Design review: an antibody Fv against a Chloroflexota winged helix-turn-helix protein

Target sequence: MVDKRRDSINEKKIMAQHPDPKKKGVRISQEKYDIMRAAILEALHEHPQLKFQELAKIVEEKLSGRFDGSILWYMTAVKLDMEVKKEIERVPGTRPHLLRLVKS

Starting Fv sequence: VH: QITLKESGPTLVKPTQTLTLTCTFSGFSFDTDKVIVSWIRQPPGKALEWLASISYFGITYNNPSLKSRLTVTKDTSKNQVVLTMTNMDPVDTATYYCARSRLRFLLRYRFDVWGQGTLVTVSS VL: DIQMTQSPSSLSTSVGDRVTITCRASQGISNFLAWYQQKPGKAPKLLIYAADTLESGVASRFSGSGSGTDFTFTISSLQPEDVATYFCQQYLREPPTFGQGTKLEIK

In silico complex, binder last:
Amino acid sequence: MVDKRRDSINEKKIMAQHPDPKKKGVRISQEKYDIMRAAILEALHEHPQLKFQELAKIVEEKLSGRFDGSILWYMTAVKLDMEVKKEIERVPGTRPHLLRLVKS
Amino acid sequence: QITLKESGPTLVKPTQTLTLTCTFSGFSFDTDKVIVSWIRQPPGKALEWLASISYFGITYNNPSLKSRLTVTKDTSKNQVVLTMTNMDPVDTATYYCARSRLRFLLRYRFDVWGQGTLVTVSS
Amino acid sequence: DIQMTQSPSSLSTSVGDRVTITCRASQGISNFLAWYQQKPGKAPKLLIYAADTLESGVASRFSGSGSGTDFTFTISSLQPEDVATYFCQQYLREPPTFGQGTKLEIK
């Protein structure tokens, strides 16, 4: 039996921001944010440029059966916040848009 | 077979800049898509992660030290260089470099370590 | 930062005994936990990752368990060569952080 902790005790949350300043961010579990961010980073280290759908497929393969919640929904929220934080970016001039890690 | 080795000065005066080099063999940045990290251990204390650099040059620094740290790489020489400014006696520690591979969801699983080099910061 | 707290800080026991070391994270880290062995004067060696997965080439007497915030490291039957300091590390979130270690000795 998997014993999941209740959200109301010791759960840290983070506000995941949207790049459009007119849109409200979403408040999600820090643990789920961190897991999703790790999967996105690993995928983009393995495949330096990916379309959103390709990223989603890889992230689902990494997290299926090991993530509590909608993988696509959390990936979308976390990916947007990572763009705000300049950890990932869209590759200029590509159609469809490709995602890549921001170099230091 | 797979090795990392730290080199650089063992004695540094307060306020000086420390430069350490990690030289590795048995893998390469590009073909193995690795991340190399610097971690230190003060005498009798816990390990502390300092900084990392990925195979294509993305760097990650410990926020508590980030203004003091610079990490660079030379892929052709299989080298990573740590520069740490404004050294203080509290920075006395054994400095390690370590490797992570892109497996099992994280770049901070340190599967191979160098032997470490003790750096003493004293007048 | 995620703080990692180990217990006990030191342990002295006999060859053949079962050894248990605990590690607690200050916030949830799922199974993103590693255990290392550090012998005196040597570099750390990765023993266990993903809380319970044994690194290749590591003896089967070592094991790990736990998820979330509470983790356990076990040596099923202590051998003389197991004298070392053992420490946990979370690798979910930056900065990756380490426990202070548990020094293991033989009586």
């Amino acid at each position: 039996m998997v014993d999941k902790r209740r959200d109301s005790i010791n759960e840290k949350k983070i506000m995941a921001q949207h790049p459009d300043p007119k849109k409200k961010g979403v408040r999600i579990s820090q643990e789920k944010y961190d897991i999703m961010r790790a999967a996105i980073l690993e995928a983009l280290h393995e495949h330096p440029q990916l379309k959103f759908q390709e990223l989603a497929k890889i992230v689902e393969e990494k997290l299926s059966g090991r993530f509590d919640g909608s993988i696509l929904w959390y990936m979308t929220a976390v990916k947007l916040d990572m763009e705000v934080k300049k950890e990932i970016e869209r590759v200029p001039g590509t159609r469809p848009h490709l995602l890549r890690l921001v170099k230091s | 077979q797979i090795t990392l080795k730290e080199s650089g000065p063992t004695l540094v005066k307060p306020t000086q800049t420390l430069t350490l080099t990690c030289t590795f063999s048995g893998f390469s940045f590009d073909t193995d898509k690795v991340i190399v990290s610097w971690i230190r251990q003060p005498p009798g204390k816990a390990l502390e992660w300092l900084a990392s650099i990925s195979y294509f040059g993305i760097t990650y620094n410990n926020p508590s030290l980030k203004s003091r740290l610079t990490v660079t790489k030379d892929t052709s020489k299989n080298q990573v260089v740590l520069t740490m400014t404004n050294m203080d006696p509290v920075d006395t520690a054994t400095y390690y470099c370590a490797r992570s591979r892109l497996r099992f969801l994280l770049r901070y699983r340190f599967d191979v370590w160098g032997q470490g080099t003790l750096v003493t910061v004293s007048s | 930062d995620i703080q990692m707290t180990q217990s006990p800080s030191s342990l002295s026991t006999s060859v053949g005994d079962r050894v248990t070391i605990t590690c607690r994270a200050s916030q949830g880290i799922s199974n993103f936990l590693a255990w290392y062995q550090q012998k005196p004067g040597k570099a750390p060696k990765l023993l266990i990752y993903a809380a319970d997965t044994l690194e290749s080439g590591v003896a089967s007497r070592f094991s790990g368990s736990g998820s979330g915030t509470d983790f356990t490291f076990t040596i099923s039957s202590l051998q003389p060569e197991d004298v070392a300091t053992y420490f946990c590390q979370q690798y979910l979130r930056e900065p990756p952080t380490f426990g202070q270690g548990t020094k293991l000795e033989i009586k």

The target is a winged helix-turn-helix domain-containing protein from Chloroflexota. The site follows a helical stretch from Gln30 to Glu46 and takes in Leu101 on a strand and Lys12, Lys103 and Ser104 in loops. The light chain meets the early part of the stretch, around Glu31, Asp34 and Arg37. CDR-H3 crosses it near Glu42, and CDR-H2 covers His45 and the target's C-terminal end.

Binder residues carry H: for the heavy chain or L: for the light chain, and target residues have no prefix. Numbering is sequential along each chain and follows no antibody scheme. All structures and outcomes here are computed predictions, and none has been checked by experiment. Each round mutates the parent sequence, meaning the best design up to that point.

Round 1. The mutation is L:R93L in CDR-L3. L:Arg93 hydrogen-bonds to Gln30, rests against Gln30 and Asp34, and lies near the like charge of Lys12. In the L:R93L variant, the binder's predicted hold on the target is far weaker. The variant cannot be placed reliably on the target, so its contacts are unknown. Arginine's polar interactions are probably worth more than any relief from repulsion by Lys12. The starting design remains the parent sequence.

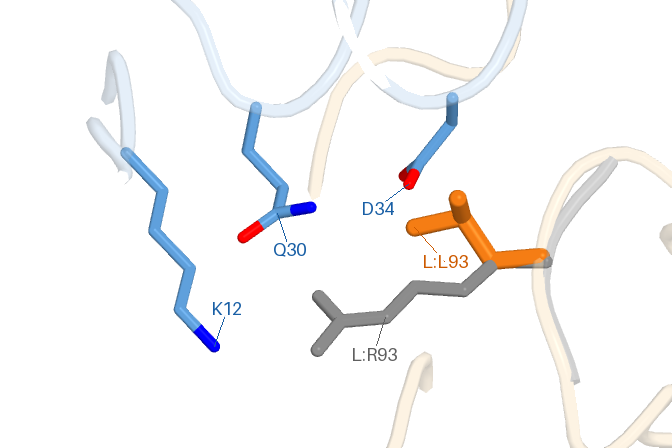
L:R93L is laid onto the parent's pose beside Lys12, Gln30 and Asp34, with the old side chain gray, the new one orange and target residues blue. Throughout, dashed lines are the polar contacts of just the one model drawn; only those that persist from model to model count as bonds in the text.

Round 2. H:T59Y enlarges a CDR-H2 threonine that hydrogen-bonds to Ser104. The variant is expected to keep roughly the affinity of the parent sequence. The tyrosine lies against Ser104 without the hydrogen bond, which suggests an even trade of polar contact for packing. The mutation is not carried forward.

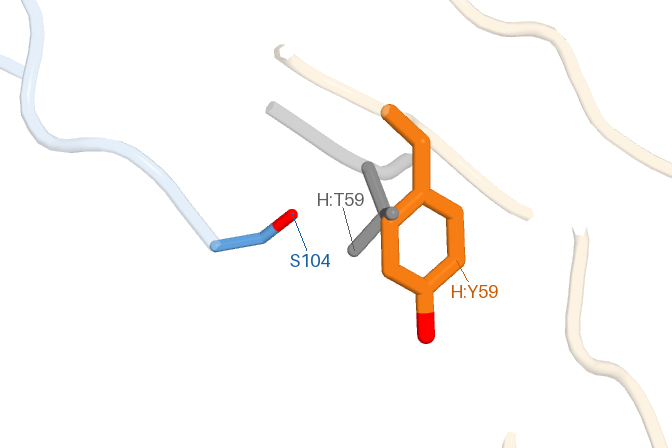
H:T59Y is shown beside target Ser104.

Round 3. H:F56Q replaces a CDR-H2 ring that touches His45 and Lys103. Predicted affinity for the target after H:F56Q is improved. The glutamine still touches His45 and adds a hydrogen bond to its backbone. Nearby, H:Ser54 gains a hydrogen bond to His45, and H:Ile58 and H:Tyr60 settle against that residue, while H:Lys33 loses its bond to the Glu46 backbone. A slimmer, polar side chain may let the loop close more fully around the histidine. This variant becomes the parent sequence.

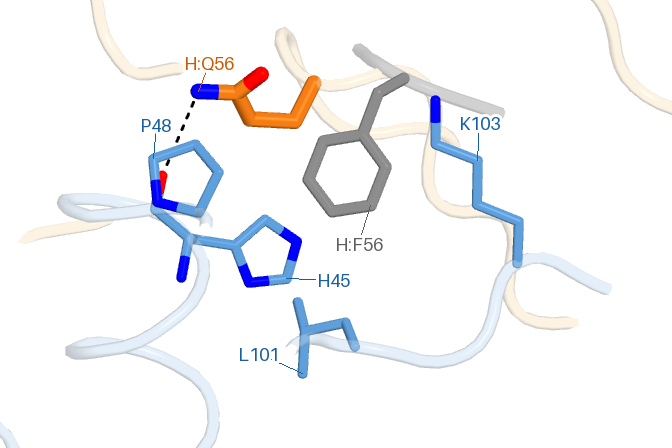
H:F56Q is shown with target His45, Pro48, Leu101 and Lys103.

Round 4. H:Q56A/L:R93N shortens two side chains. H:Gln56 touches His45 and bonds to its backbone, while L:Arg93, in this parent, lies against Asp34 and forms a salt bridge with it. In the double variant, the modelled hold on the target is far weaker. No dependable bound arrangement emerges. Alanine has no side-chain hydrogen bond to offer and asparagine has no charge, so either loss could be responsible, although the result resembles the earlier removal of L:Arg93 alone. Neither mutation is kept.

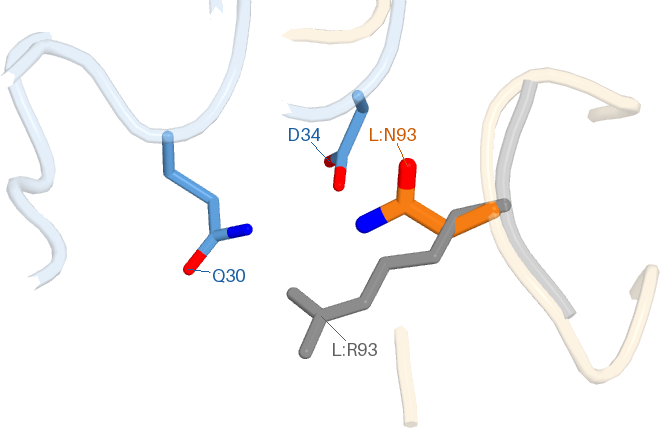
L:R93N is laid onto the parent's pose beside target Gln30 and Asp34.

Round 5. H:Y55F removes the hydroxyl from a CDR-H2 tyrosine that sits against His45 and hydrogen-bonds to its backbone. The variant is predicted to gain a great deal of affinity. Phenylalanine keeps the packing without the bond, and H:Arg107 in CDR-H3 comes into contact with Ala38. The hydroxyl may have cost more to strip of water or to accommodate than the bond returned, but these small contact changes do not explain the size of the gain. H:Y55F joins H:F56Q in the parent sequence.

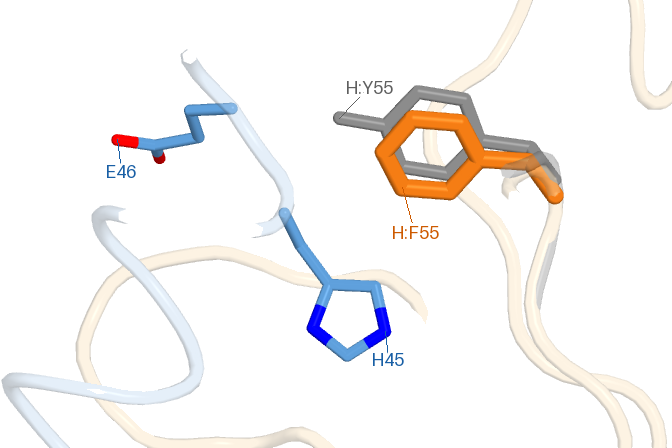
H:Y55F is shown with target His45 and Glu46.

Round 6. L:E94Q neutralizes the CDR-L3 glutamate that forms a salt bridge with Arg37. Computed affinity after L:E94Q is reduced. The glutamine only grazes Arg37, and a backbone hydrogen bond from H:Gln56 to Lys103 also disappears. Because glutamine is nearly the same size as glutamate, the negative charge is probably what matters here. The parent sequence keeps L:Glu94.

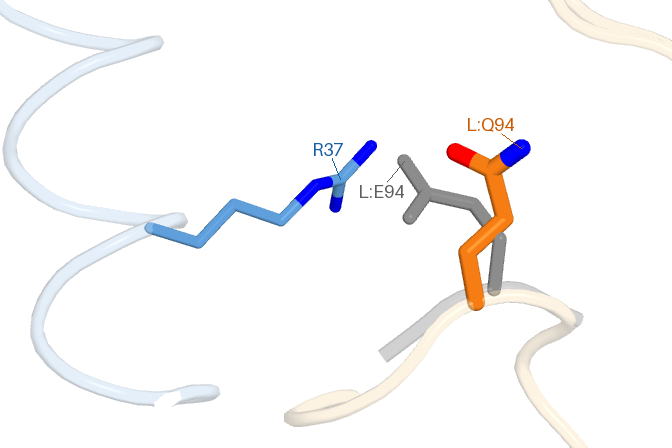
L:E94Q is shown beside target Arg37.

Round 7. H:R103K/L:E94I changes a CDR-H3 arginine in marginal contact with Glu42, along with the glutamate paired with Arg37. In this variant, the binder's predicted hold is much weaker. H:Lys103 is just as marginal at Glu42, and L:Ile94 finds no lasting partner. H:Leu105 gains packing against Glu42, but H:Ser54 loses its packing with His45, H:Thr59 loses a bond to Ser104, and H:Arg107 is no longer close to Arg37. The missing salt bridge is a likely cause, given round 6, though the lysine's share cannot be separated. The parent sequence stands.

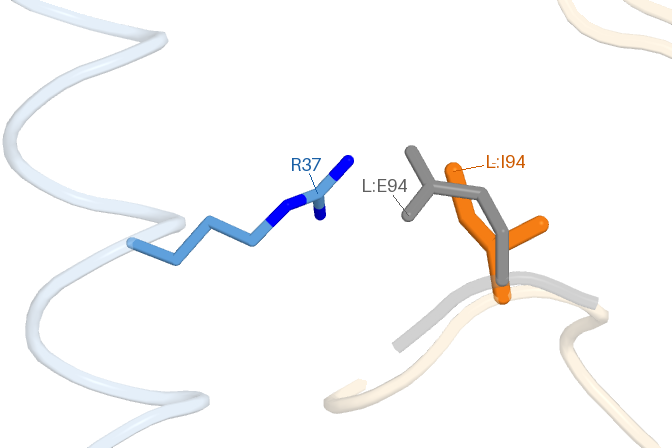
L:E94I is shown beside target Arg37.

Round 8. H:T59K/H:R107A alters two heavy-chain loops. H:Thr59 bonds to Ser104 through both backbone and side chain, and H:Arg107 rests on Ala38 near the like charge of Arg37. The variant is expected to lose a great deal of affinity. H:Lys59 scarcely reaches Ser104, and H:Ala107 makes no consistent contact. The cost could come from lost packing at Ala38, from lost bonds to Ser104, or from a new positive charge near the target's Lys103. Both mutations are dropped.

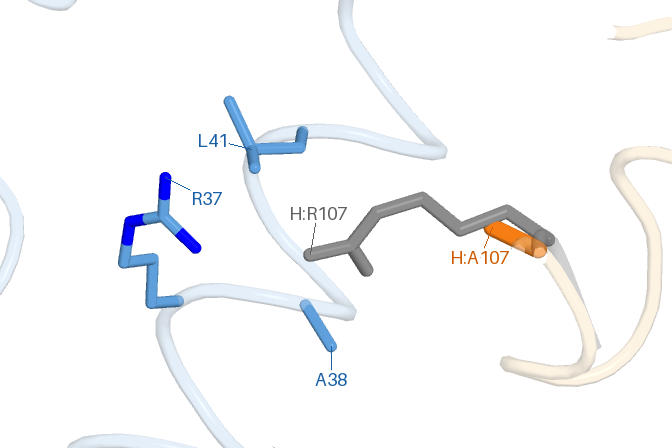
H:R107A is shown with target Arg37, Ala38 and Leu41.

Round 9. H:K33Q/H:S54Y replaces a CDR-H1 lysine that only brushes Glu46 and a CDR-H2 serine that touches and hydrogen-bonds to His45. Predicted affinity after the pair is improved. H:Gln33 remains at the fringe of Glu46, while H:Tyr54 lies against His45. H:Tyr60 gains a hydrogen bond to His45, H:Leu105 packs against Glu42, and L:Gln27 reaches Lys12. In exchange, H:Phe55 eases off His45, H:Gln56 loses its backbone bond to Lys103, and H:Thr59 loses its side-chain bond to Ser104. The larger ring plausibly covers His45 better, but this round does not isolate it. Both mutations enter the parent sequence.

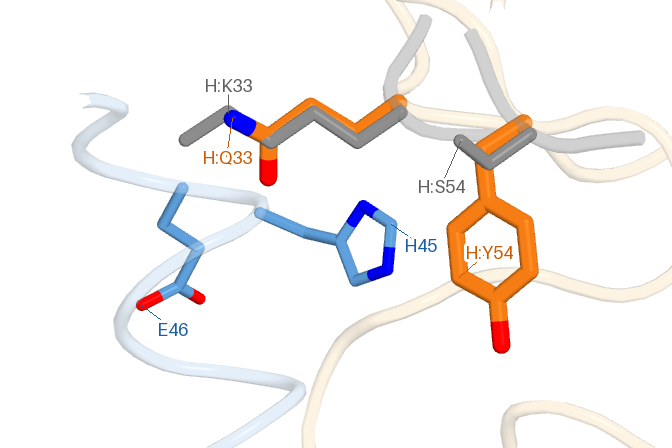
H:K33Q/H:S54Y is shown with target His45 and Glu46.

Round 10. H:F104Y adds a hydroxyl to a CDR-H3 residue whose backbone hydrogen-bonds to Glu42. In the H:F104Y variant, the computed hold on the target is essentially unchanged. Tyrosine makes the same bond, and a main-chain contact is presumably indifferent to a small change at the tip of the ring. H:Phe104 stays.

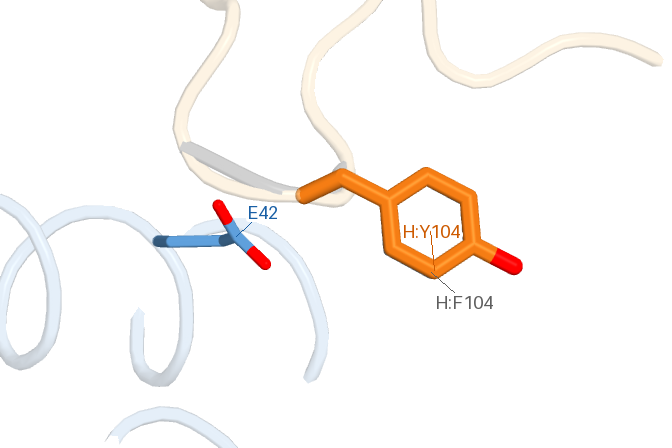
H:F104Y is shown beside target Glu42.

Round 11. H:T59S trims a methyl group from the threonine, which now bonds to Ser104 only through its backbone. The variant is predicted to keep about the parent's affinity. Serine retains that bond and adds one from its side chain. An extra bond to a terminal residue, probably mobile and exposed to water, may be worth little. The parent sequence is unchanged.

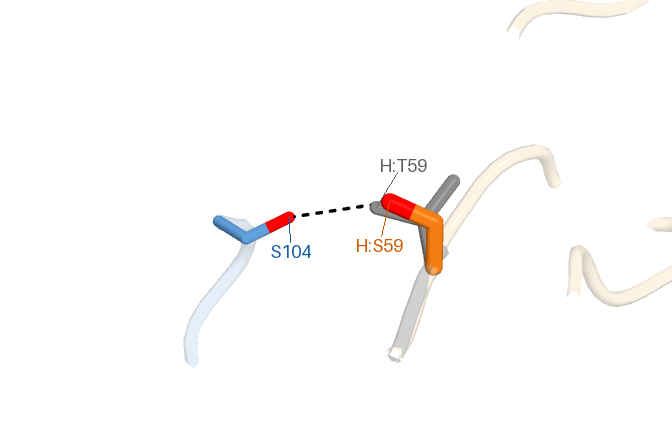
H:T59S is shown beside target Ser104.

Round 12. H:L102N puts an amide in place of a CDR-H3 leucine that touches Glu42, His45 and Glu46. Modelled affinity after H:L102N is about the same. Asparagine packs against Glu42 alone and bonds to its backbone, while H:Gln33 moves against Glu46. These additions appear to offset the leucine's broader coverage. The mutation is not adopted.

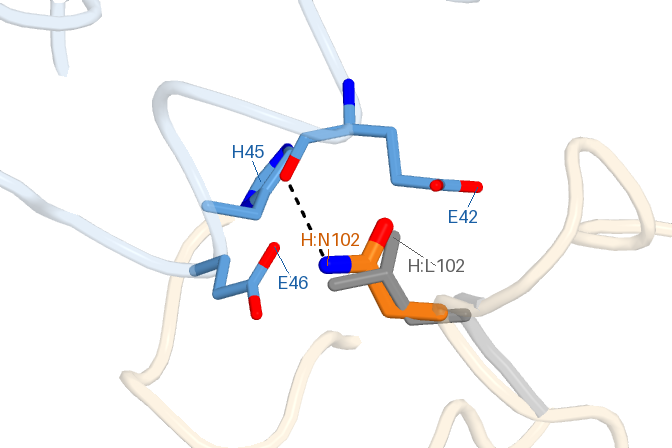
H:L102N is shown with target Glu42, His45 and Glu46.

Round 13. L:G28K adds a long, positive side chain at a CDR-L1 glycine that hardly contacts Glu31. In this variant, the predicted hold is about as strong as before. The lysine lies against Glu31 without forming a salt bridge. H:Thr59 regains its side-chain bond to Ser104 and L:Gln27 loses its packing with Lys12, so the small changes may cancel. The parent sequence keeps the glycine.

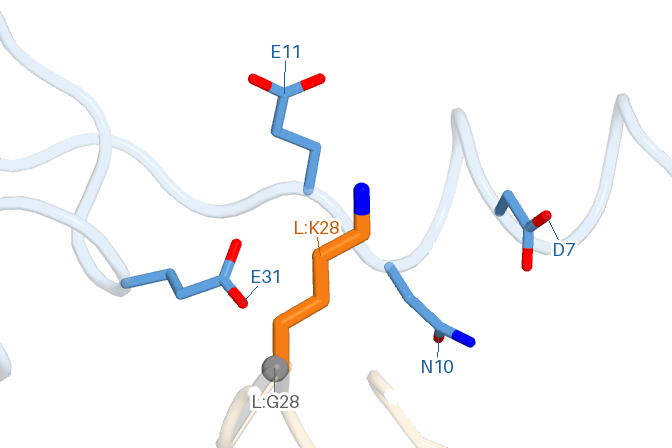
L:G28K is shown with target Asp7, Asn10, Glu11 and Glu31.

Round 14. H:F55H exchanges a phenylalanine, now only in light contact with His45, for a polar ring. The variant is expected to roughly match the parent's affinity. H:His55 packs against target His45 and bonds to its backbone, and H:Gln33 gains contact with Glu46. As in round 5, a hydrogen bond from this position seems to bring no net benefit, perhaps because burying a polar group has its own cost. H:Phe55 is retained.

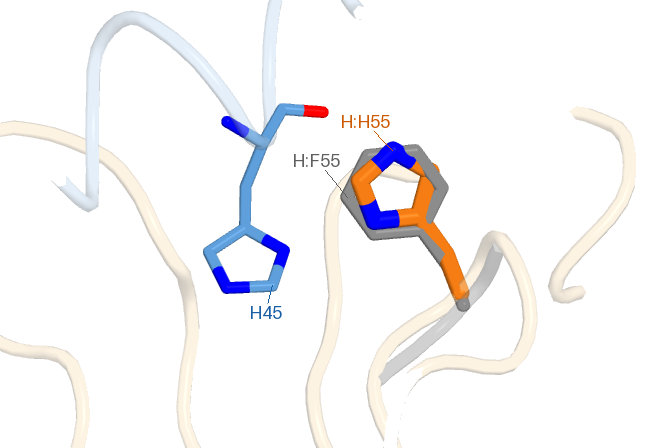
H:F55H is shown beside target His45.

Round 15. H:Y54N replaces the tyrosine lying against His45 with a small amide. Predicted affinity after H:Y54N is sharply reduced. Asparagine both touches and hydrogen-bonds to His45, yet H:Ile58 loses its packing with His45 and H:Arg107 loses its packing with Ala38. The ring likely supports the surrounding fit in a way that a small polar residue cannot, which is consistent with a role for it in round 9. The parent sequence keeps H:Tyr54.

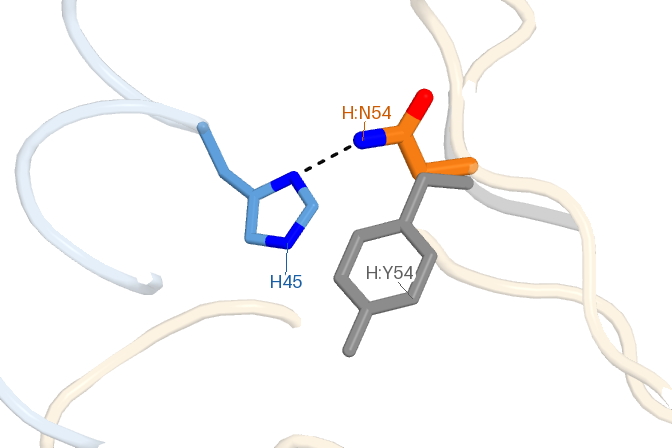
H:Y54N is shown beside target His45.

The best design overall comes from round 9 and carries H:K33Q/H:S54Y/H:Y55F/H:F56Q with the original light chain. It is predicted to bind far better than the starting design, and its interface is modelled with confidence.

Final Fv sequence: VH: QITLKESGPTLVKPTQTLTLTCTFSGFSFDTDQVIVSWIRQPPGKALEWLASIYFQGITYNNPSLKSRLTVTKDTSKNQVVLTMTNMDPVDTATYYCARSRLRFLLRYRFDVWGQGTLVTVSS VL: DIQMTQSPSSLSTSVGDRVTITCRASQGISNFLAWYQQKPGKAPKLLIYAADTLESGVASRFSGSGSGTDFTFTISSLQPEDVATYFCQQYLREPPTFGQGTKLEIK

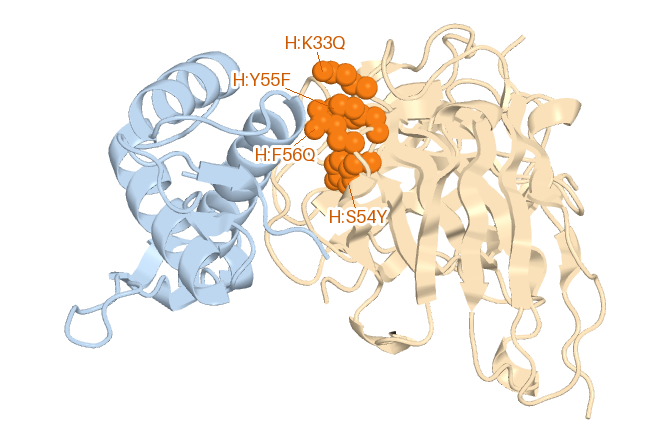
The whole final complex is shown with the target pale blue, the binder pale orange and the side chains that differ from the start as orange spheres.

Against this target, the predictions favor a binder that surrounds His45 at one end of the helical stretch and pairs charges at the other. Around His45, they favor an aromatic residue at H:54, supported by H:Ile58 and H:Tyr60. Phenylalanine is preferred to tyrosine at H:55, with histidine comparable to phenylalanine in the final background, and glutamine is preferred to phenylalanine at H:56. At the other end, they favor positive L:Arg93 opposite Asp34 and negative L:Glu94 opposite Arg37, beside L:Leu92 on Asp34 and Ile35. Between these anchors, the backbones of H:Phe104 and H:Leu105 bond to Glu42, H:Leu105 covers Ala38 and Ala39, and H:Arg103 pairs with Glu46.

The models tolerate serine or tyrosine at H:59, asparagine at H:102, tyrosine at H:104 and lysine at L:28, without rewarding them. They disfavor removing either CDR-L3 charge, shrinking H:Tyr54 to a small polar residue, and combining lysine at H:59 with alanine at H:107. An added hydrogen bond is not enough by itself to raise predicted affinity, and it is a poor trade when it costs the aromatic packing of H:Tyr54 against His45.